# Fitting a nanobody to an acidic and aromatic surface

How can one binder suit both charged groups that prefer water and rings that prefer to be buried? This site on phosphoribosylaminoimidazole synthetase from Bacillota poses that problem, with an acidic helix beside strands rich in aromatic residues. None of these nanobodies has been made or assayed, and their structures and binding effects are all predictions.

Target sequence: MRVKCIAINGQGLNKFTLNNLGDAVKSEYPLKKNVVYTIYGQHIYKNVLSYLIIGTYESLPSWYPAELFEVVDYQVYLEWYYSYEPSSVISALWGYKEMVLTENHHDDLIERTDEAIEVFLKRKKEIDEFIEYT

Starting nanobody: QVQLVESGGGLVQPGGSLRLSCAASGRDFSKRGINWVRQPPGKGLEWVSGIDYKDGYPTYADSVEGRFTIIRDNDKKMVYLQMTSLKTEDTAVYYCAKGVPYDYYNRFIYEGQGTQVTVSS

Modelled complex:
């Protein structure tokens, strides 16, 4: 699944998203407007849908509000997993196996642990190759 | 997974002091960066302070630097926010949250109810 960036700062976010995510929405995101990005995962955190994306000025992924983007390629990667936990602050999670099924991987990737980075880069390569051949 | 519970809020006069506590439970506390974030009345969430797990290096928002101190105790699975020289603009619900202060574009994950700090004469 691929998305086009339509906003690079918090001005493009509605009040609900700003209130629930809070901070950092005043800063410019490391994204370029009108650039197409690959989605490596999705989550709902505090009722806000976000995409796992490597921005133009990044080497590793971050979670960005879906409101910054317009979907331009609707096909999801065939080997994605899904979880739903309505009582969790992360109530829904979609992505590669370890993102969904490995208890600590989501948080370890945010923390940039070496193991989580290695797993992510392996799955990134698989997803990028899938997109290339389709 | 680590769970975080905030406590130590209260009513205090301007210029006063408070110490907030963040109690961690579950596995992997020693592998998580811990942050304090706050929500002032009618406003969005703002980052206050963070402490990483690798070096224990503290960071602060400009608005609190020199007044607030973040302290991490891995043995007790505790993080504290020592607040001094409190101002009325420090009035907020304070949350402790997982995440890293290294990149402000990453999301902070918080689950607790928060602890209310009210600075009023």
């Amino acid at each position: 699944m691929r998305v086009k960036c339509i906003a690079i700062n918090g001005q493009g976010l509605n009040k609900f998203t700003l209130n629930n995510l809070g901070d950092a929405v005043k800063s410019e995101y490391p994204l370029k407007k009108n650039v197409v990005y690959t989605i490596y995962g999705q989550h709902i955190y505090k009722n806000v849908l976000s995409y796992l994306i490597i921005g133009t000025y990044e080497s590793l992924p971050s979670w960005y509000p879906a409101e910054l983007f317009e979907v331009v390629d609707y096909q999801v990667y065939l080997e994605w997993y899904y979880s739903y936990e309505p009582s969790s602050v992360i109530s829904a999670l979609w992505g590669y196996k370890e993102m969904v099924l490995t208890e600590n991987h989501h948080d370890d990737l945010i923390e940039r642990t070496d193991e989580a980075i290695e797993v992510f880069l392996k799955r990134k390569k698989e997803i990028d190759e899938f997109i290339e051949y389709t | 997974q680590v769970q975080l519970v905030e406590s130590g809020g209260g009513l205090v006069q301007p210029g006063g002091s408070l110490r907030l506590s963040c109690a961690a439970s579950g596995r992997d506390f020693s592998k998580r960066g811990i942050n304090w974030v706050r929500q002032p009345p009618g406003k969005g969430l703002e980052w206050v302070s963070g402490i990483d797990y690798k070096d224990g290096y503290p960071t602060y928002a400009d608005s609190v630097e020199g007044r607030f101190t973040i302290i991490r105790d891995n043995d007790k699975k505790m993080v504290y926010l020592q607040m001094t020289s409190l101002k009325t603009e420090d009035t907020a619900v304070y949350y402790c949250a997982k995440g890293v202060p290294y990149d402000y574009y990453n999301r902070f994950i918080y689950e607790g109810q928060g602890t209310q700090v009210t600075v009023s004469s």

Numbering runs sequentially along each chain and follows no antibody scheme. Each step makes replacements in the template, the best binder so far.

## 1. Gly33 to Thr

Binder Gly33 hydrogen-bonds to target Glu111 through its backbone. What does adding a side chain do?

Result: Predicted affinity is much higher, and Thr33 enters the template. It keeps the backbone bond and adds a side-chain hydrogen bond to the same glutamate. This probably outweighs the contacts that binder Arg32 and Gly99 lose with that residue.

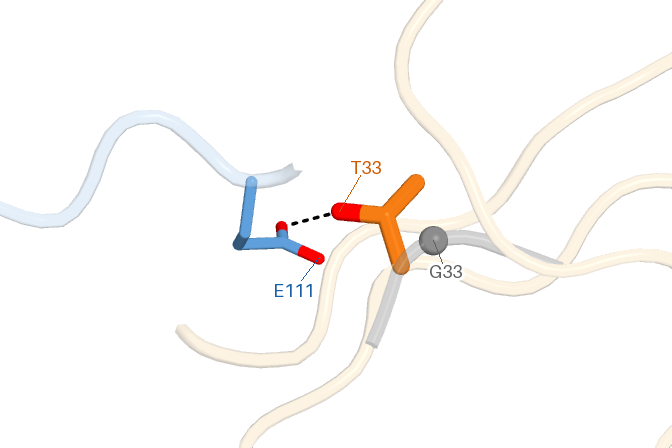
Gly33 to Thr beside target Glu111, with the old residue gray, the new one orange and the target blue. These views use one predicted model apiece and draw its polar contacts as dashes; the text goes by what most predictions agree on, which may be fewer bonds.

## 2. Arg32 to His

Binder Arg32 lies against target Asp107 and forms a salt bridge with Asp108. How does histidine compare?

Result: The variant falls far behind in the prediction and is set aside. It cannot be placed reliably on the target. Histidine is shorter and mostly neutral, so it likely lacks the reach and charge to pair with these acids.

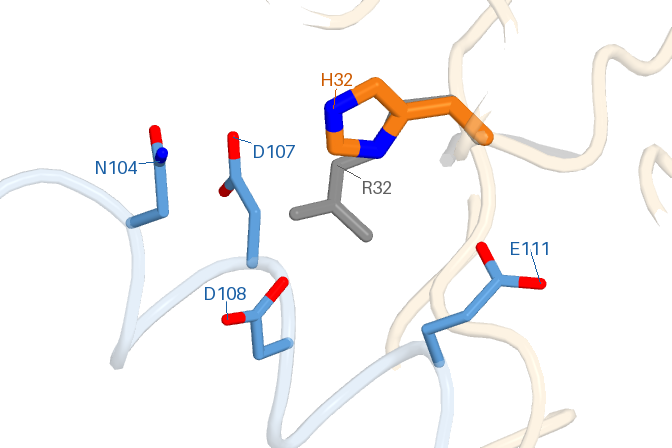
Arg32 to His, overlaid on the template's pose, with target Asp107, Asp108 and Glu111.

## 3. Tyr105 to Phe and Ile109 to Tyr

Binder Tyr105 touches target Tyr29, Pro30 and Tyr64, while binder Ile109 meets target Tyr45. What follows from changing both?

Result: The pair is predicted to bind more tightly, and both replacements are kept. Phe105 retains its partners and adds target Ser62, while Tyr109 adds target His43 and Ile110. Broader packing may explain the gain, though neither replacement can be credited alone.

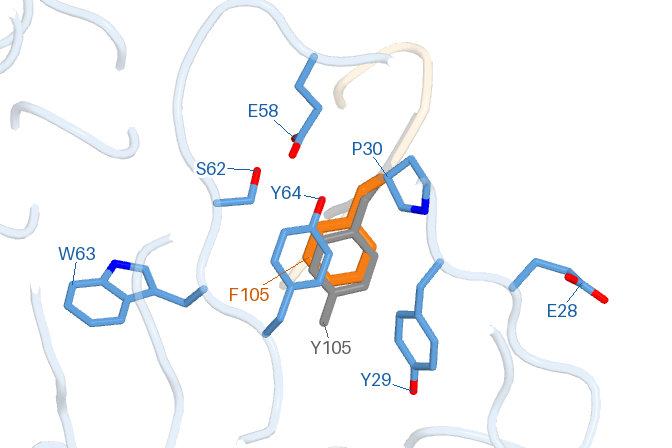
Tyr105 to Phe among target Tyr29, Pro30, Ser62 and Tyr64.

## 4. Phe105 to Tyr and Arg107 to Ser

Binder Phe105 rests on target Tyr29, Pro30, Ser62 and Tyr64. Binder Arg107 touches target Leu21 and pairs with the charge of Asp23. How does the double replacement fare?

Result: Predicted affinity is lower, so the template stands. The binder shifts, and both new side chains only graze the target. Lost ring packing, the missing salt bridge or both could be responsible.

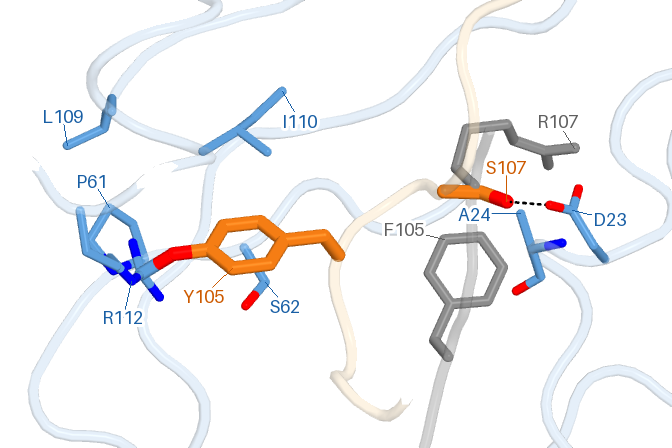
Phe105 to Tyr and Arg107 to Ser, with the template overlaid on the new pose, near target Asp23, Ala24 and Ser62.

## 5. Arg27 to Gln and Tyr109 to Asn

Binder Arg27 has no lasting partner in this template, whereas Tyr109 lies against target His43, Tyr45 and Ile110. What happens when both become amides?

Result: This variant is predicted to bind much more weakly and is dropped. In its shifted pose, Gln27 remains unengaged and Asn109 contacts only target Tyr45. Removal of the ring seems the likelier cause, although the effects are not separated.

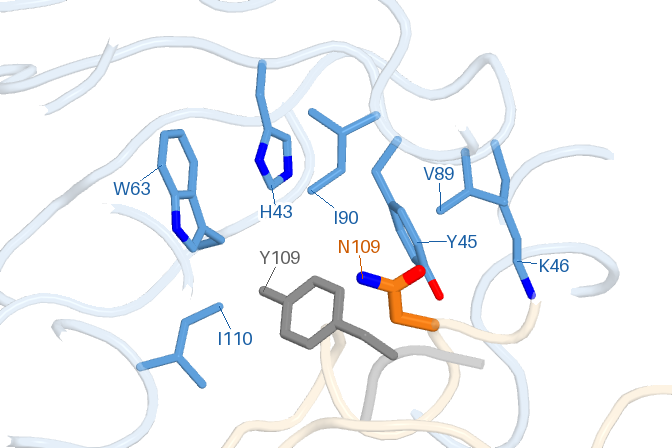
Tyr109 to Asn near target His43, Tyr45 and Ile110.

## 6. Phe108 to Ile

Binder Phe108 only brushes target Tyr45. Does exchanging its ring for a branched chain matter?

Result: The variant comes out behind in the prediction, and Phe108 stays. Ile108 makes a backbone hydrogen bond to target Tyr45, but other binder residues lose contacts with target Gly22, Asp23 and Tyr57. The phenylalanine may help indirectly by shaping its loop.

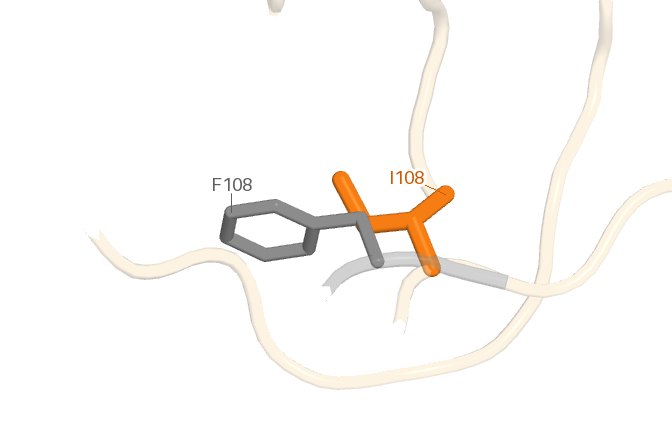
Phe108 to Ile, with no target residue near enough to draw.

## 7. Tyr102 to Thr

Binder Tyr102 hydrogen-bonds to the backbone of target Ile110 and leans on target Arg112. What is the effect of a shorter hydroxyl-bearing residue?

Result: Predicted affinity is about the same, and the template is retained. Thr102 finds no steady partner, so the tyrosine's contacts appear to contribute little overall.

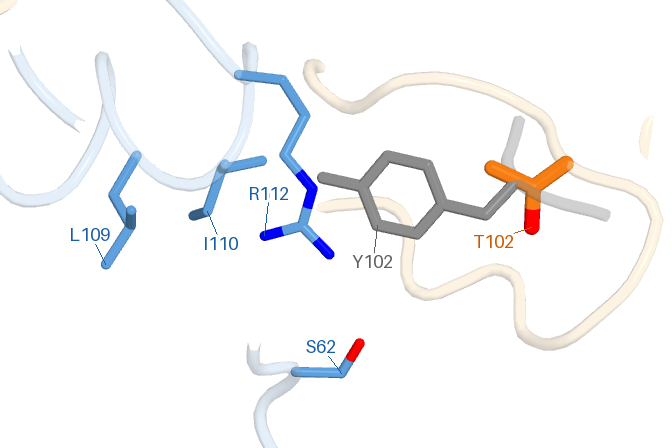
Tyr102 to Thr near target Ile110 and Arg112.

## 8. Asp28 to Tyr and Arg107 to Tyr

Binder Asp28 sits near the like charge of target Asp108. Binder Arg107 still touches target Leu21 and forms a salt bridge with Asp23. How do two tyrosines compare?

Result: They come out ahead in the prediction, and both join the template. The pose shifts, with Tyr28 against target Glu103 and Asn104. Tyr107 settles among target Leu21, His43, Ser50, Trp63 and Pro65, hydrogen-bonding to the serine. Relief of repulsion and fuller packing are both plausible contributors.

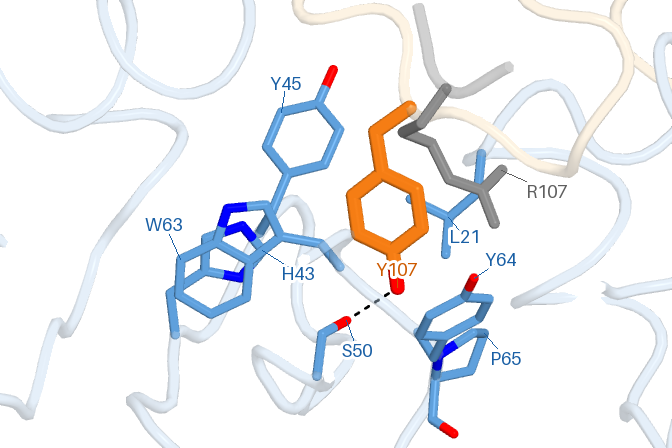
Arg107 to Tyr among target Leu21, His43, Ser50, Trp63 and Pro65.

## 9. Tyr109 to Lys

Binder Tyr109 now hydrogen-bonds to target His43 and contacts target Tyr45, Ile90, His106 and Ile110. What does a positive charge do here?

Result: Predicted affinity is far lower, and lysine is rejected. No dependable bound arrangement emerges. These aromatic and aliphatic neighbours probably offer a charged amine little in return for shedding water.

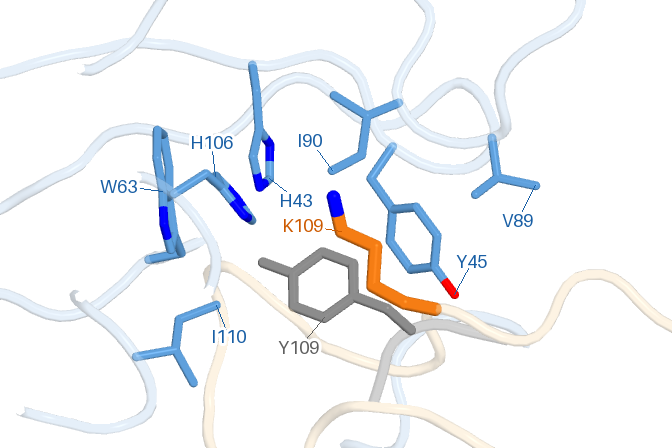
Tyr109 to Lys, overlaid on the template's pose, with target His43, Tyr45, Ile90 and Ile110.

## 10. Tyr109 to Trp

The same binder tyrosine combines ring packing with its bond to target His43. How does a larger ring fare?

Result: Tryptophan comes out far behind in the prediction, leaving the template unchanged. It still touches target Tyr45, His106 and Ile110, but loses His43 and Ile90. This suggests that tyrosine's shape and hydroxyl matter beyond its aromatic character.

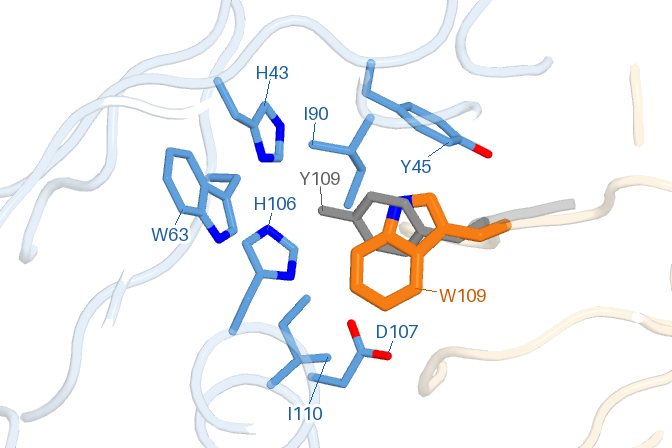
Tyr109 to Trp among target His43, Tyr45, Ile90, His106 and Ile110.

## 11. Tyr107 to Trp and Tyr110 to Phe

Binder Tyr107 hydrogen-bonds to target Ser50 amid Leu21, His43, Trp63 and Pro65. Binder Tyr110 rests on target Lys46 and makes backbone hydrogen bonds to it and Tyr45. What comes of exchanging both rings?

Result: The variant is predicted to bind far more weakly, and neither replacement is kept. Trp107 gains target Tyr45 but loses His43, Ser50 and Pro65, while Phe110 loses the bond to target Lys46. A poor fit for the bulkier indole is plausible, but either change could contribute.

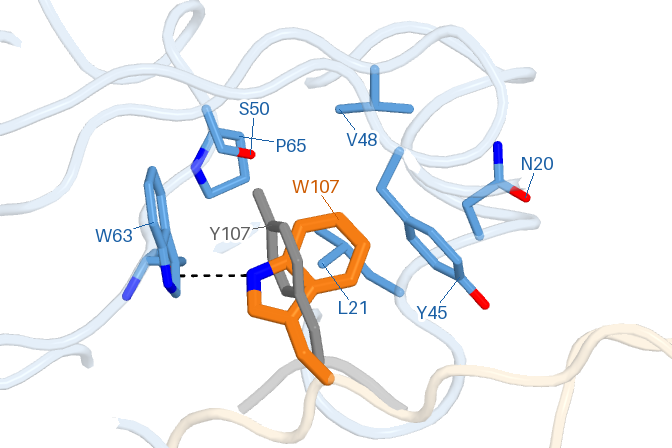
Tyr107 to Trp near target Leu21, Tyr45, Ser50 and Trp63.

## 12. Tyr104 to Ala

Binder Tyr104 lies against target Pro30. What happens when it is trimmed to a methyl group?

Result: The prediction hardly moves, and Tyr104 remains in the template. Alanine makes no lasting contact, which suggests that the packing against proline is dispensable.

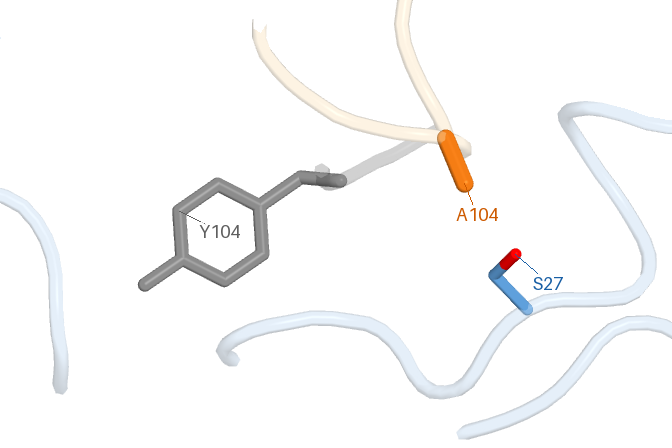
Tyr104 to Ala, with the template overlaid on the new pose, near target Ser27.

## 13. Asn106 to Pro and Tyr109 to Asp

Binder Asn106 skims target Leu21 and Gly22, while binder Tyr109 engages target His43, Tyr45, Ile90, His106 and Ile110. How do proline and aspartate compare?

Result: Predicted affinity is much lower, so both are discarded. The binder shifts, and Pro106 makes only glancing contact. Asp109 touches target Val89 and approaches the negative charge of target Asp107. Lost packing and repulsion likely hurt, and proline may also strain the loop.

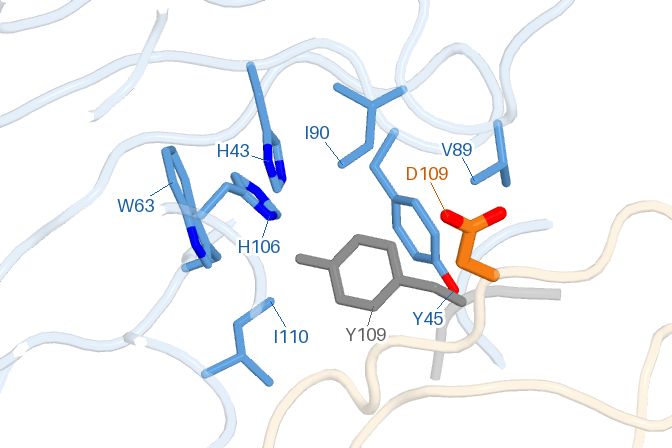
Tyr109 to Asp near target His43, Tyr45, Val89 and Ile90.

## 14. Val100 to Ala and Tyr109 to Leu

Binder Val100 sits against target Ile110 and Glu111, and binder Tyr109 keeps its packing and its bond to target His43. What do smaller nonpolar residues do?

Result: The pair lands far behind in the prediction and is not adopted. Its placement is too uncertain to assign contacts. Both replacements remove bulk near target Ile110, possibly leaving that surface poorly covered.

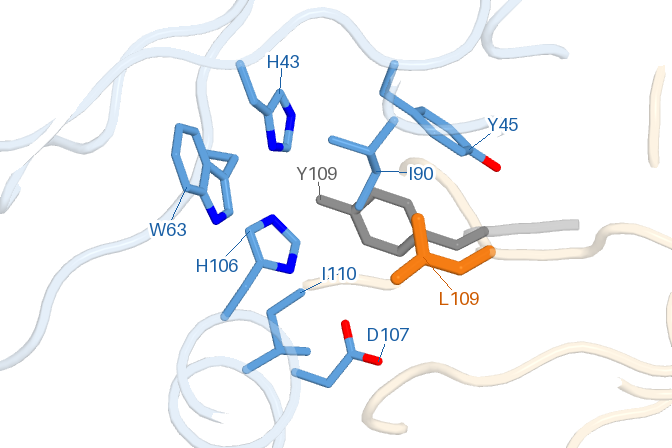
Tyr109 to Leu with target His43, Tyr45, Ile90 and Ile110.

## 15. Phe105 to Tyr and Tyr109 to Asp

Binder Phe105 now contacts target Asp23, Tyr29, Tyr64 and Pro65, while binder Tyr109 spans target His43, Tyr45 and their neighbours. What follows from adding a hydroxyl at one position and an acid at the other?

Result: Binding is predicted to be much weaker, and the template holds. No trustworthy pose is found, so contacts cannot explain the loss. Aspartate is a reasonable suspect given step 13, though it never appears alone.

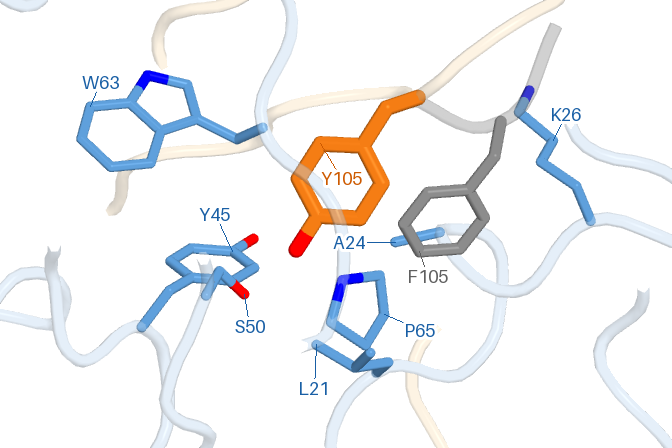
Phe105 to Tyr with target Leu21, Lys26, Trp63 and Pro65.

## What the target wants from a binder

The best design is the template from step 8, predicted to bind far more tightly than the start. It carries Gly33 to Thr, Tyr105 to Phe, Ile109 to Tyr, Asp28 to Tyr and Arg107 to Tyr.

Final nanobody: QVQLVESGGGLVQPGGSLRLSCAASGRYFSKRTINWVRQPPGKGLEWVSGIDYKDGYPTYADSVEGRFTIIRDNDKKMVYLQMTSLKTEDTAVYYCAKGVPYDYFNYFYYEGQGTQVTVSS

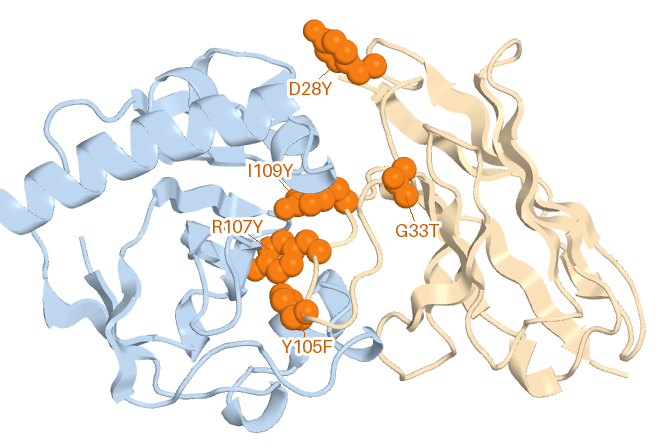
The final complex, with the target pale blue, the binder pale orange and side chains that differ from the start as orange spheres.

Along the acidic helix, the predictions favor positive charges and hydrogen-bond donors. Binder Arg32 pairs with target Asp107 and Asp108, binder Lys98 with Asp107, and binder Thr33 with target Glu111. Neutral tyrosine at binder position 28 is also favored, at least together with Tyr107.

Across the strands, they favor closely fitted rings at binder positions 105, 107 and 109: phenylalanine for packing, then two tyrosines that also hydrogen-bond to target Ser50 and His43, respectively. The evidence is strongest for Tyr109. Binder Phe108 seems worth keeping despite its sparse contact, while positions 102 and 104 each tolerate a smaller residue.

The predictions argue against histidine at binder position 32 and against lysine or tryptophan at 109. Paired replacements also caution against small or acidic residues at 109, and against serine or tryptophan at 107.